# Recognition of an anti-sigma regulatory factor by a nanobody

The target is an anti-sigma regulatory factor from Nocardiaceae: MTERNADHRAVDPARWTHHGHADPSSATILRRRVRRWAASFDVTEDLVDAIELATYEALANVVEHAYTTSDEPGIMTLTAVREDSTITITVVDAGIWKPPDPTPHRRHGLDLAAAVSDHLDLDHSAVGTVVSMTWALD

The starting binder is a nanobody (VHH): QVQLVESGGGMVQPGGSLRLSCAASGFTVYDYIMSWVRRAPGKGPEWVSTIYSGEELTNYADSVKGRFTISRDNAKNTLYLQMNSLKPEDTALYYCAAVNPDTGLPHWGQGTQVTVSS

Here is the predicted structure of the unmutated complex.
Amino acid sequence: MTERNADHRAVDPARWTHHGHADPSSATILRRRVRRWAASFDVTEDLVDAIELATYEALANVVEHAYTTSDEPGIMTLTAVREDSTITITVVDAGIWKPPDPTPHRRHGLDLAAAVSDHLDLDHSAVGTVVSMTWALD
Amino acid sequence: QVQLVESGGGMVQPGGSLRLSCAASGFTVYDYIMSWVRRAPGKGPEWVSTIYSGEELTNYADSVKGRFTISRDNAKNTLYLQMNSLKPEDTALYYCAAVNPDTGLPHWGQGTQVTVSS
Repeated sequence: MTERNADHRAVDPARWTHHGHADPSSATILRRRVRRWAASFDVTEDLVDAIELATYEALANVVEHAYTTSDEPGIMTLTAVREDSTITITVVDAGIWKPPDPTPHRRHGLDLAAAVSDHLDLDHSAVGTVVSMTWALD
Repeated sequence: QVQLVESGGGMVQPGGSLRLSCAASGFTVYDYIMSWVRRAPGKGPEWVSTIYSGEELTNYADSVKGRFTISRDNAKNTLYLQMNSLKPEDTALYYCAAVNPDTGLPHWGQGTQVTVSS
């Protein structure tokens, strides 16, 4: 019950969502899960590396914000979707939102994610910050 | 089409209670990240509470912890905010917000007014 069979390639769902505290250990666990999930498809190792790297950059960005706005870490959400010939990773930090601030918020740490993804959308609002990253699999 | 309609606001004395509702259509509330956000007179929006997609996980702003409870009724496709021990500083226009976790795209309701006056 407590031990996964790491040798087996279970059928990974084409779509999964995880909610968890925005802390470094959760970011590491999610990075590993995304890499394993991406590697389960018939795609190049370079693409798997790109997805893992971009995902970790987005997660690290959320973790950094969690400690600047509250005494308690918020909740981050990661959604992974394989649909047709695209992979999409979306990271949402809805649990560490704050009101609009006249001082610009830092958005560093996403340049690498943008460079290694085919498309990156960033949205920042009162409901939280959303990073959505997409790769074509052709 | 996604729609969110808030109701249940009104006037109440300090220490009183209200329950806000947000009826949703065009999507299933269980599948979205659902939040309450409020805007006090002359102030910007302030996040209040969130209930997360696919689970019973919730989070609250420090200012409302222990007094407010977020919940949803999946059969009625409705989000709730139970507000107890209300204070004058809780006076605000309360909005329901929904975020599609697949895309991160937010949707907003029109808001319902809560006024706490002594």

The site lies mostly on the target's β-strands, where hydrophobic I75, V81, V92 and V130 mix with polar and charged residues, including R15, H19, T77, T79, T90 and D123. A target loop adds A126 and V127. The nanobody meets this surface with its framework and all three complementarity-determining regions (CDRs). Numbering is sequential along each chain and follows no antibody scheme.

Every structure and outcome described here is computed, not measured. Each mutant is ranked against the working design, the best variant up to that point.

## CDR3 and CDR1 at the target's valines

G104V, in CDR3, is a large predicted setback. The glycine only grazes target T90 and V130, and with valine the nanobody cannot be placed reliably. A branched side chain may lack room here, or the loop may need a backbone shape that favors glycine. G104 stays.

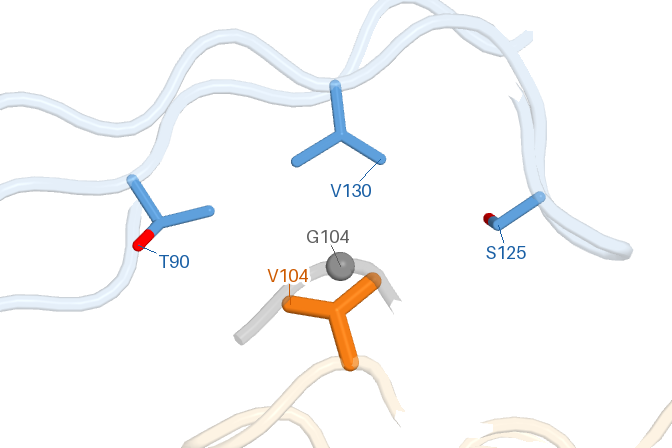
G104V beside target T90, S125 and V130, with the old side chain gray, the new one orange and target residues blue. The close-ups each come from a single predicted structure, whose polar contacts are dashed; only those that persist from model to model count as bonds in the text.

With V99I, also in CDR3, predicted binding improves over the working design. Valine rests against target V127, while isoleucine keeps that contact and also reaches target V92. The extra carbon plausibly fills more of the space between these nonpolar side chains. The swap is carried forward.

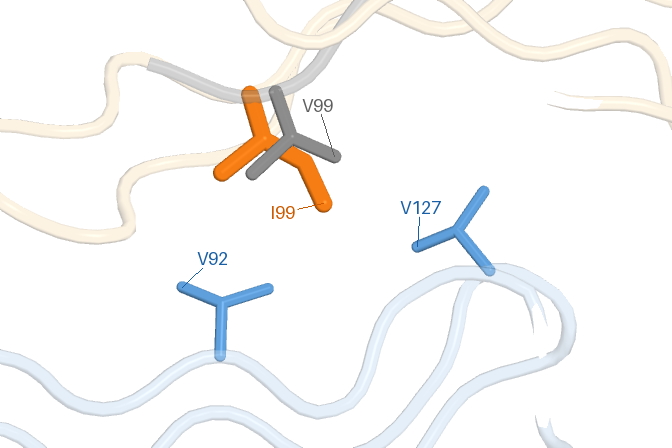
V99I with target V92 and V127.

Per the model, I33L in CDR1 probably leaves affinity much as it is. Isoleucine lies against target T77 and V92, whereas leucine, which branches farther from the backbone, retains only V92. That hydrophobic contact may be sufficient. The working design keeps I33.

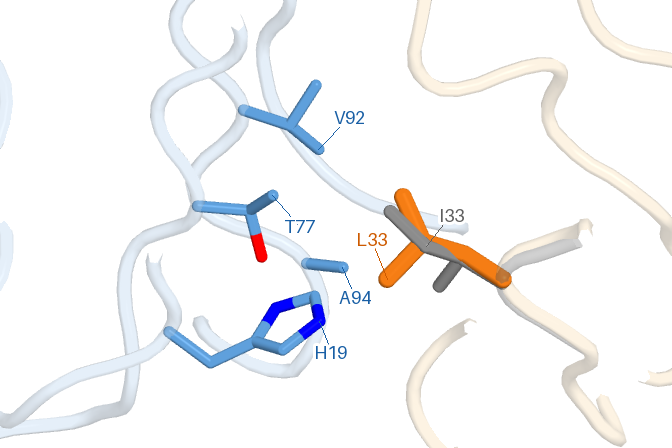
I33L among target H19, T77, V92 and A94.

## CDR2 around target H19 and I75

L57R amounts to a severe setback in the prediction. In the working design, leucine lightly brushes target H19 and I75, and the arginine mutant yields no dependable bound arrangement. A long, charged side chain may be hard to accommodate beside nonpolar I75, although such light contacts do not explain the size of the loss. L57 is retained.

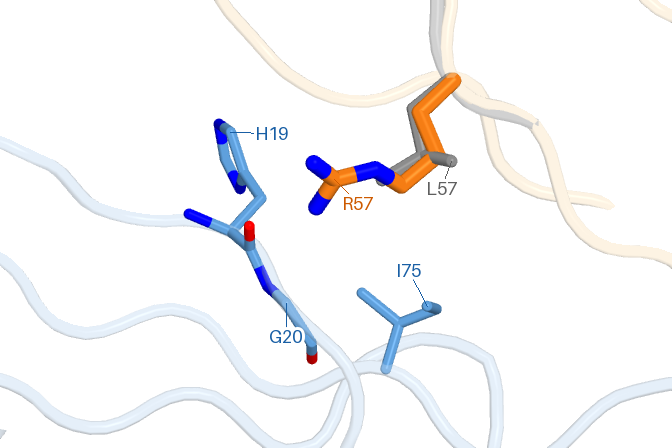
L57R overlaid on the working design's pose, near target H19, G20 and I75.

With S53M, computed binding deteriorates sharply. The serine hydrogen-bonds to target H19 through both its backbone and its side chain, but the methionine mutant's position on the target is uncertain. Methionine removes the hydroxyl and adds bulk, which probably disrupts a close polar fit. The swap is set aside.

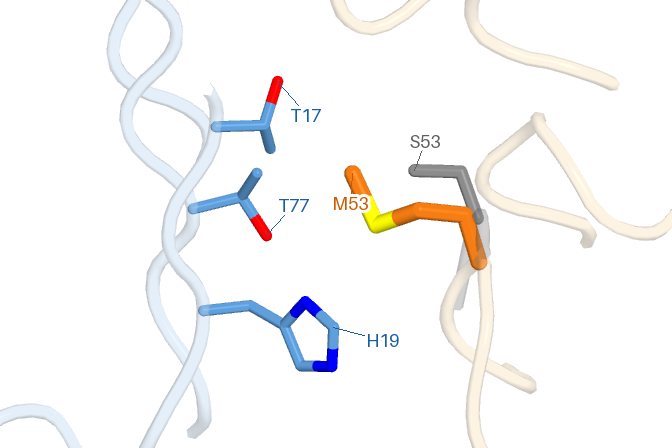
S53M with target T17, H19 and T77.

The model suggests that N59S scarcely alters affinity. Asparagine hydrogen-bonds to the backbone of target G95 in the starting complex, but in the working design it merely skims target I75. Serine makes a similarly faint contact with target G95. Neither seems to contribute much, and N59 remains.

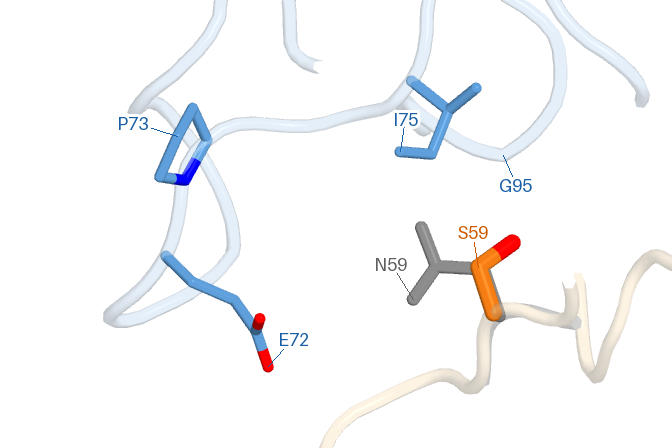
N59S near target E72, P73, I75 and G95.

## CDR3 across the strands

T103S is predicted to be a neutral change. Both residues make only glancing contact with target T90 and S132. Serine preserves the hydroxyl, and the methyl group it lacks appears to do little here. The working design keeps T103.

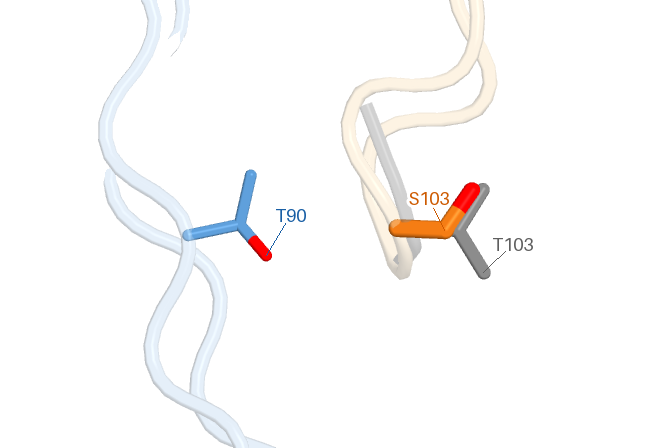
T103S beside target T90.

With G104S, modelled binding falls far below that of the working design. Where glycine sits lightly against target T90 and V130, serine leaves the complex without a trustworthy pose. Since a small polar residue fares as poorly as valine, the likely difficulty is having any side chain at all, through crowding or backbone strain. Glycine stays.

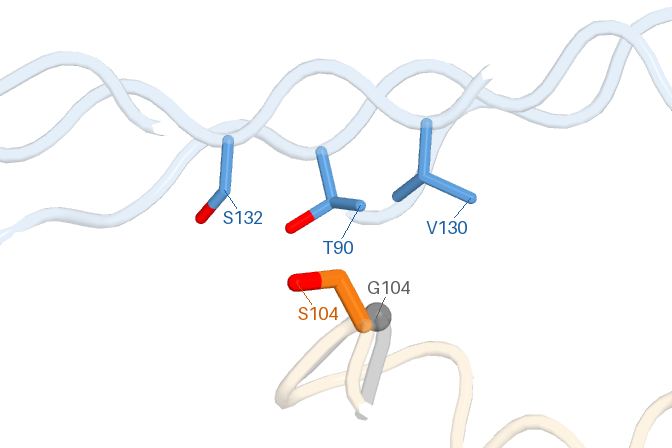
G104S with target T90, V130 and S132.

Per the model, D102E probably boosts affinity. Aspartate forms a salt bridge with target R15, presses against R15 and V81, and makes a backbone hydrogen bond to target T90. Glutamate preserves the salt bridge and hydrogen bond, while its packing shifts to target T79 and V81. Its extra methylene may let it lie along the strand without giving up the charge pair. E102 joins the working design.

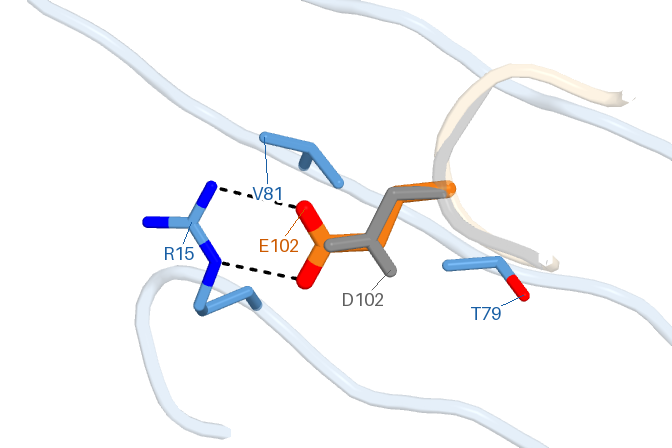
D102E with target R15, T79 and V81.

P106I is a predicted improvement. Proline hardly reaches target D123, whereas isoleucine settles against it. Elsewhere, binder I99 gains packing against target V92 and V130, and binder T103 gains a backbone hydrogen bond to target S132. The V92 contact, also seen with V99I, evidently varies between predictions. Isoleucine cannot pair with aspartate's charge, so the benefit may come from shape and from better seating of a loop freed of the proline ring. The swap is adopted.

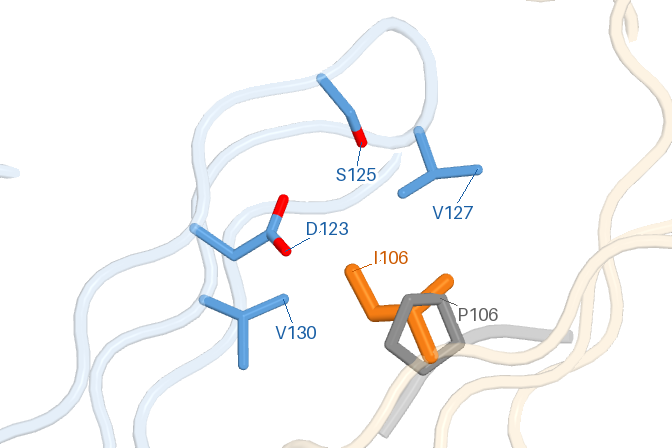
P106I among target D123, S125, V127 and V130.

## Contacts around target I75, V92 and A94

With N59T, predicted binding holds about level. Threonine, like asparagine, only brushes target I75, and new packing between binder I106 and target V127 brings no clear advantage. Together with N59S, this suggests that the position tolerates small polar residues. N59 is kept.

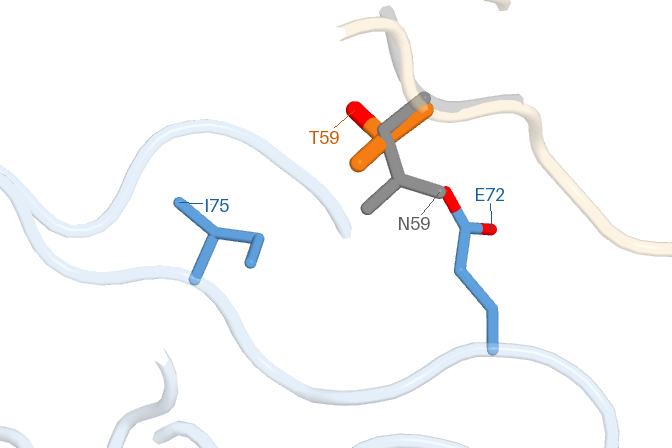
N59T near target E72 and I75.

Y52F, in CDR2, is expected to have little effect on affinity. Both rings lie against target H19, I75 and A94, but phenylalanine lacks tyrosine's hydrogen bond to the A94 backbone. The ring therefore seems to matter more than the hydroxyl, perhaps because that bond only replaces one to water. Y52 remains.

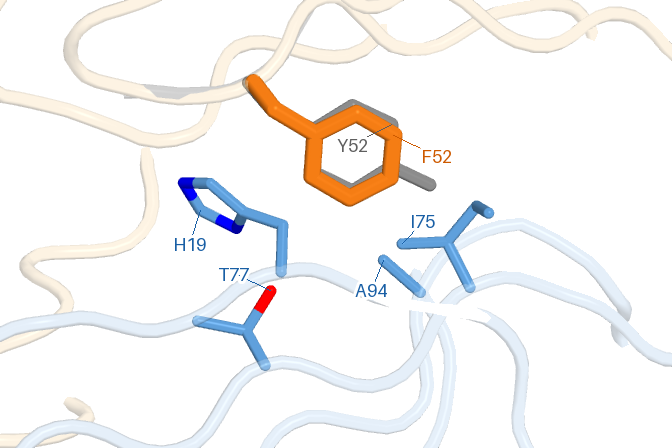
Y52F with target H19, I75, T77 and A94.

I99V, which restores the starting CDR3 residue, comes out neutral in the prediction. Isoleucine's packing against target V92, V127 and V130 fades to slight contact, while binder I106 now rests on target V127. I106 may compensate for the shorter side chain, which would explain why isoleucine at 99 has an advantage alongside P106 but no clear one here. The working design keeps I99.

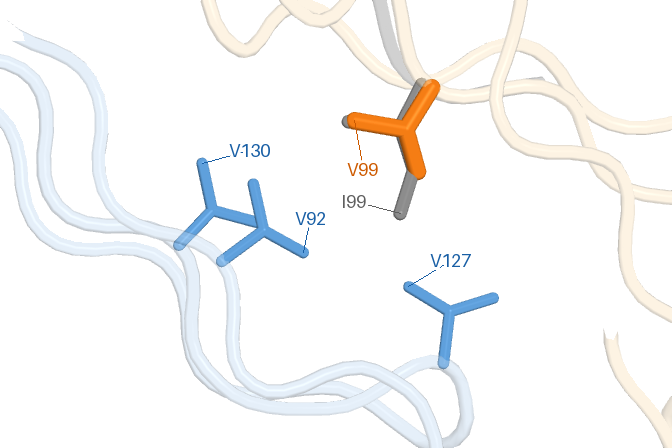
I99V with target V92, V127 and V130.

With Y52R, computed binding deteriorates greatly. Arginine still lies against target H19 and I75, but exchanges tyrosine's contacts with target A94 for hydrogen bonds to target T77 and the I75 backbone. Binder W47 gains packing against target I96. However, binder E55 and I99 lose their packing against target H19 and V130, respectively, and binder T103 loses its bond to target S132. The new hydrogen bonds apparently cannot make up for the aromatic ring and the wider fit it supports. The swap is not kept.

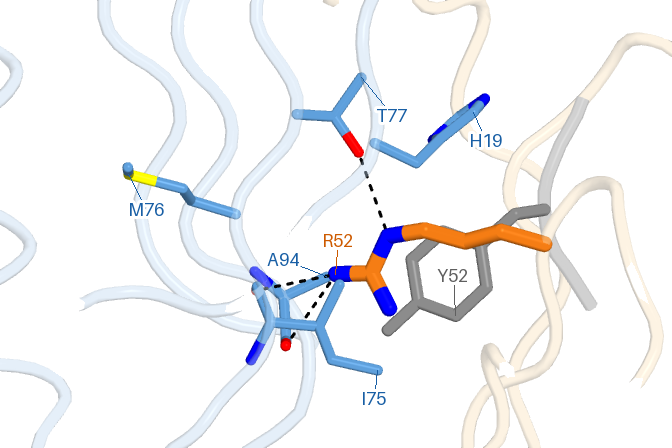
Y52R among target H19, I75, M76, T77 and A94.

## The CDR1 margin

Per the model, Y32L probably leaves affinity about the same. Neither residue holds a consistent contact with the target, which may explain the tolerance. Elsewhere, binder I106 gains packing against target V127, and binder E102 loses its backbone hydrogen bond to target T90. Y32 stays.

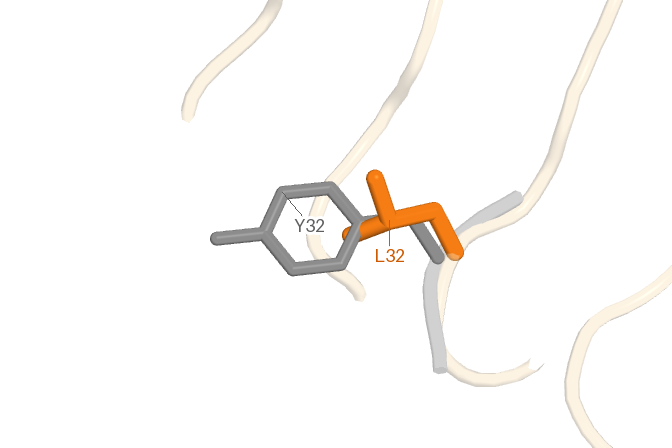
Y32L, with no target residue close enough to be drawn.

## The whole interface

The best design overall carries V99I/D102E/P106I. It ranks far above the start in predicted binding, and its interface is modelled with confidence.

Its sequence is: QVQLVESGGGMVQPGGSLRLSCAASGFTVYDYIMSWVRRAPGKGPEWVSTIYSGEELTNYADSVKGRFTISRDNAKNTLYLQMNSLKPEDTALYYCAAINPETGLIHWGQGTQVTVSS

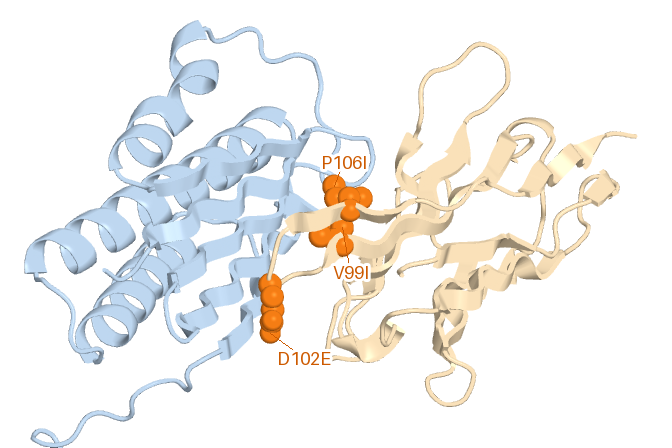
The final complex, with the target pale blue, the binder pale orange and the side chains that differ from the start as orange spheres.

The predictions favor a binder that covers the target's hydrophobic residues while pairing with the polar ones beside them. In CDR3, this means glutamate at 102, long enough to lie on target T79 and V81 while pairing with R15, and isoleucine at 106 against target D123. Position 99 suits a branched hydrophobic residue facing target V92, V127 and V130, with valine about as good as isoleucine once I106 is present. Binder I33 adds packing on the strands, and framework V37, P45 and W108 cover target A126 and V127, although these framework positions are untested.

In CDR2, the predictions favor an aromatic ring at 52, serine at 53 to hydrogen-bond with target H19, and leucine at 57 beside target I75. Binder positions 32, 33, 59 and 103 accept the swaps tried without clear gain. The changes to avoid are arginine at 52 or 57, a bulky residue such as methionine at 53, and replacement of glycine at 104. As G104 illustrates, a residue with very little contact can still be critical to predicted binding.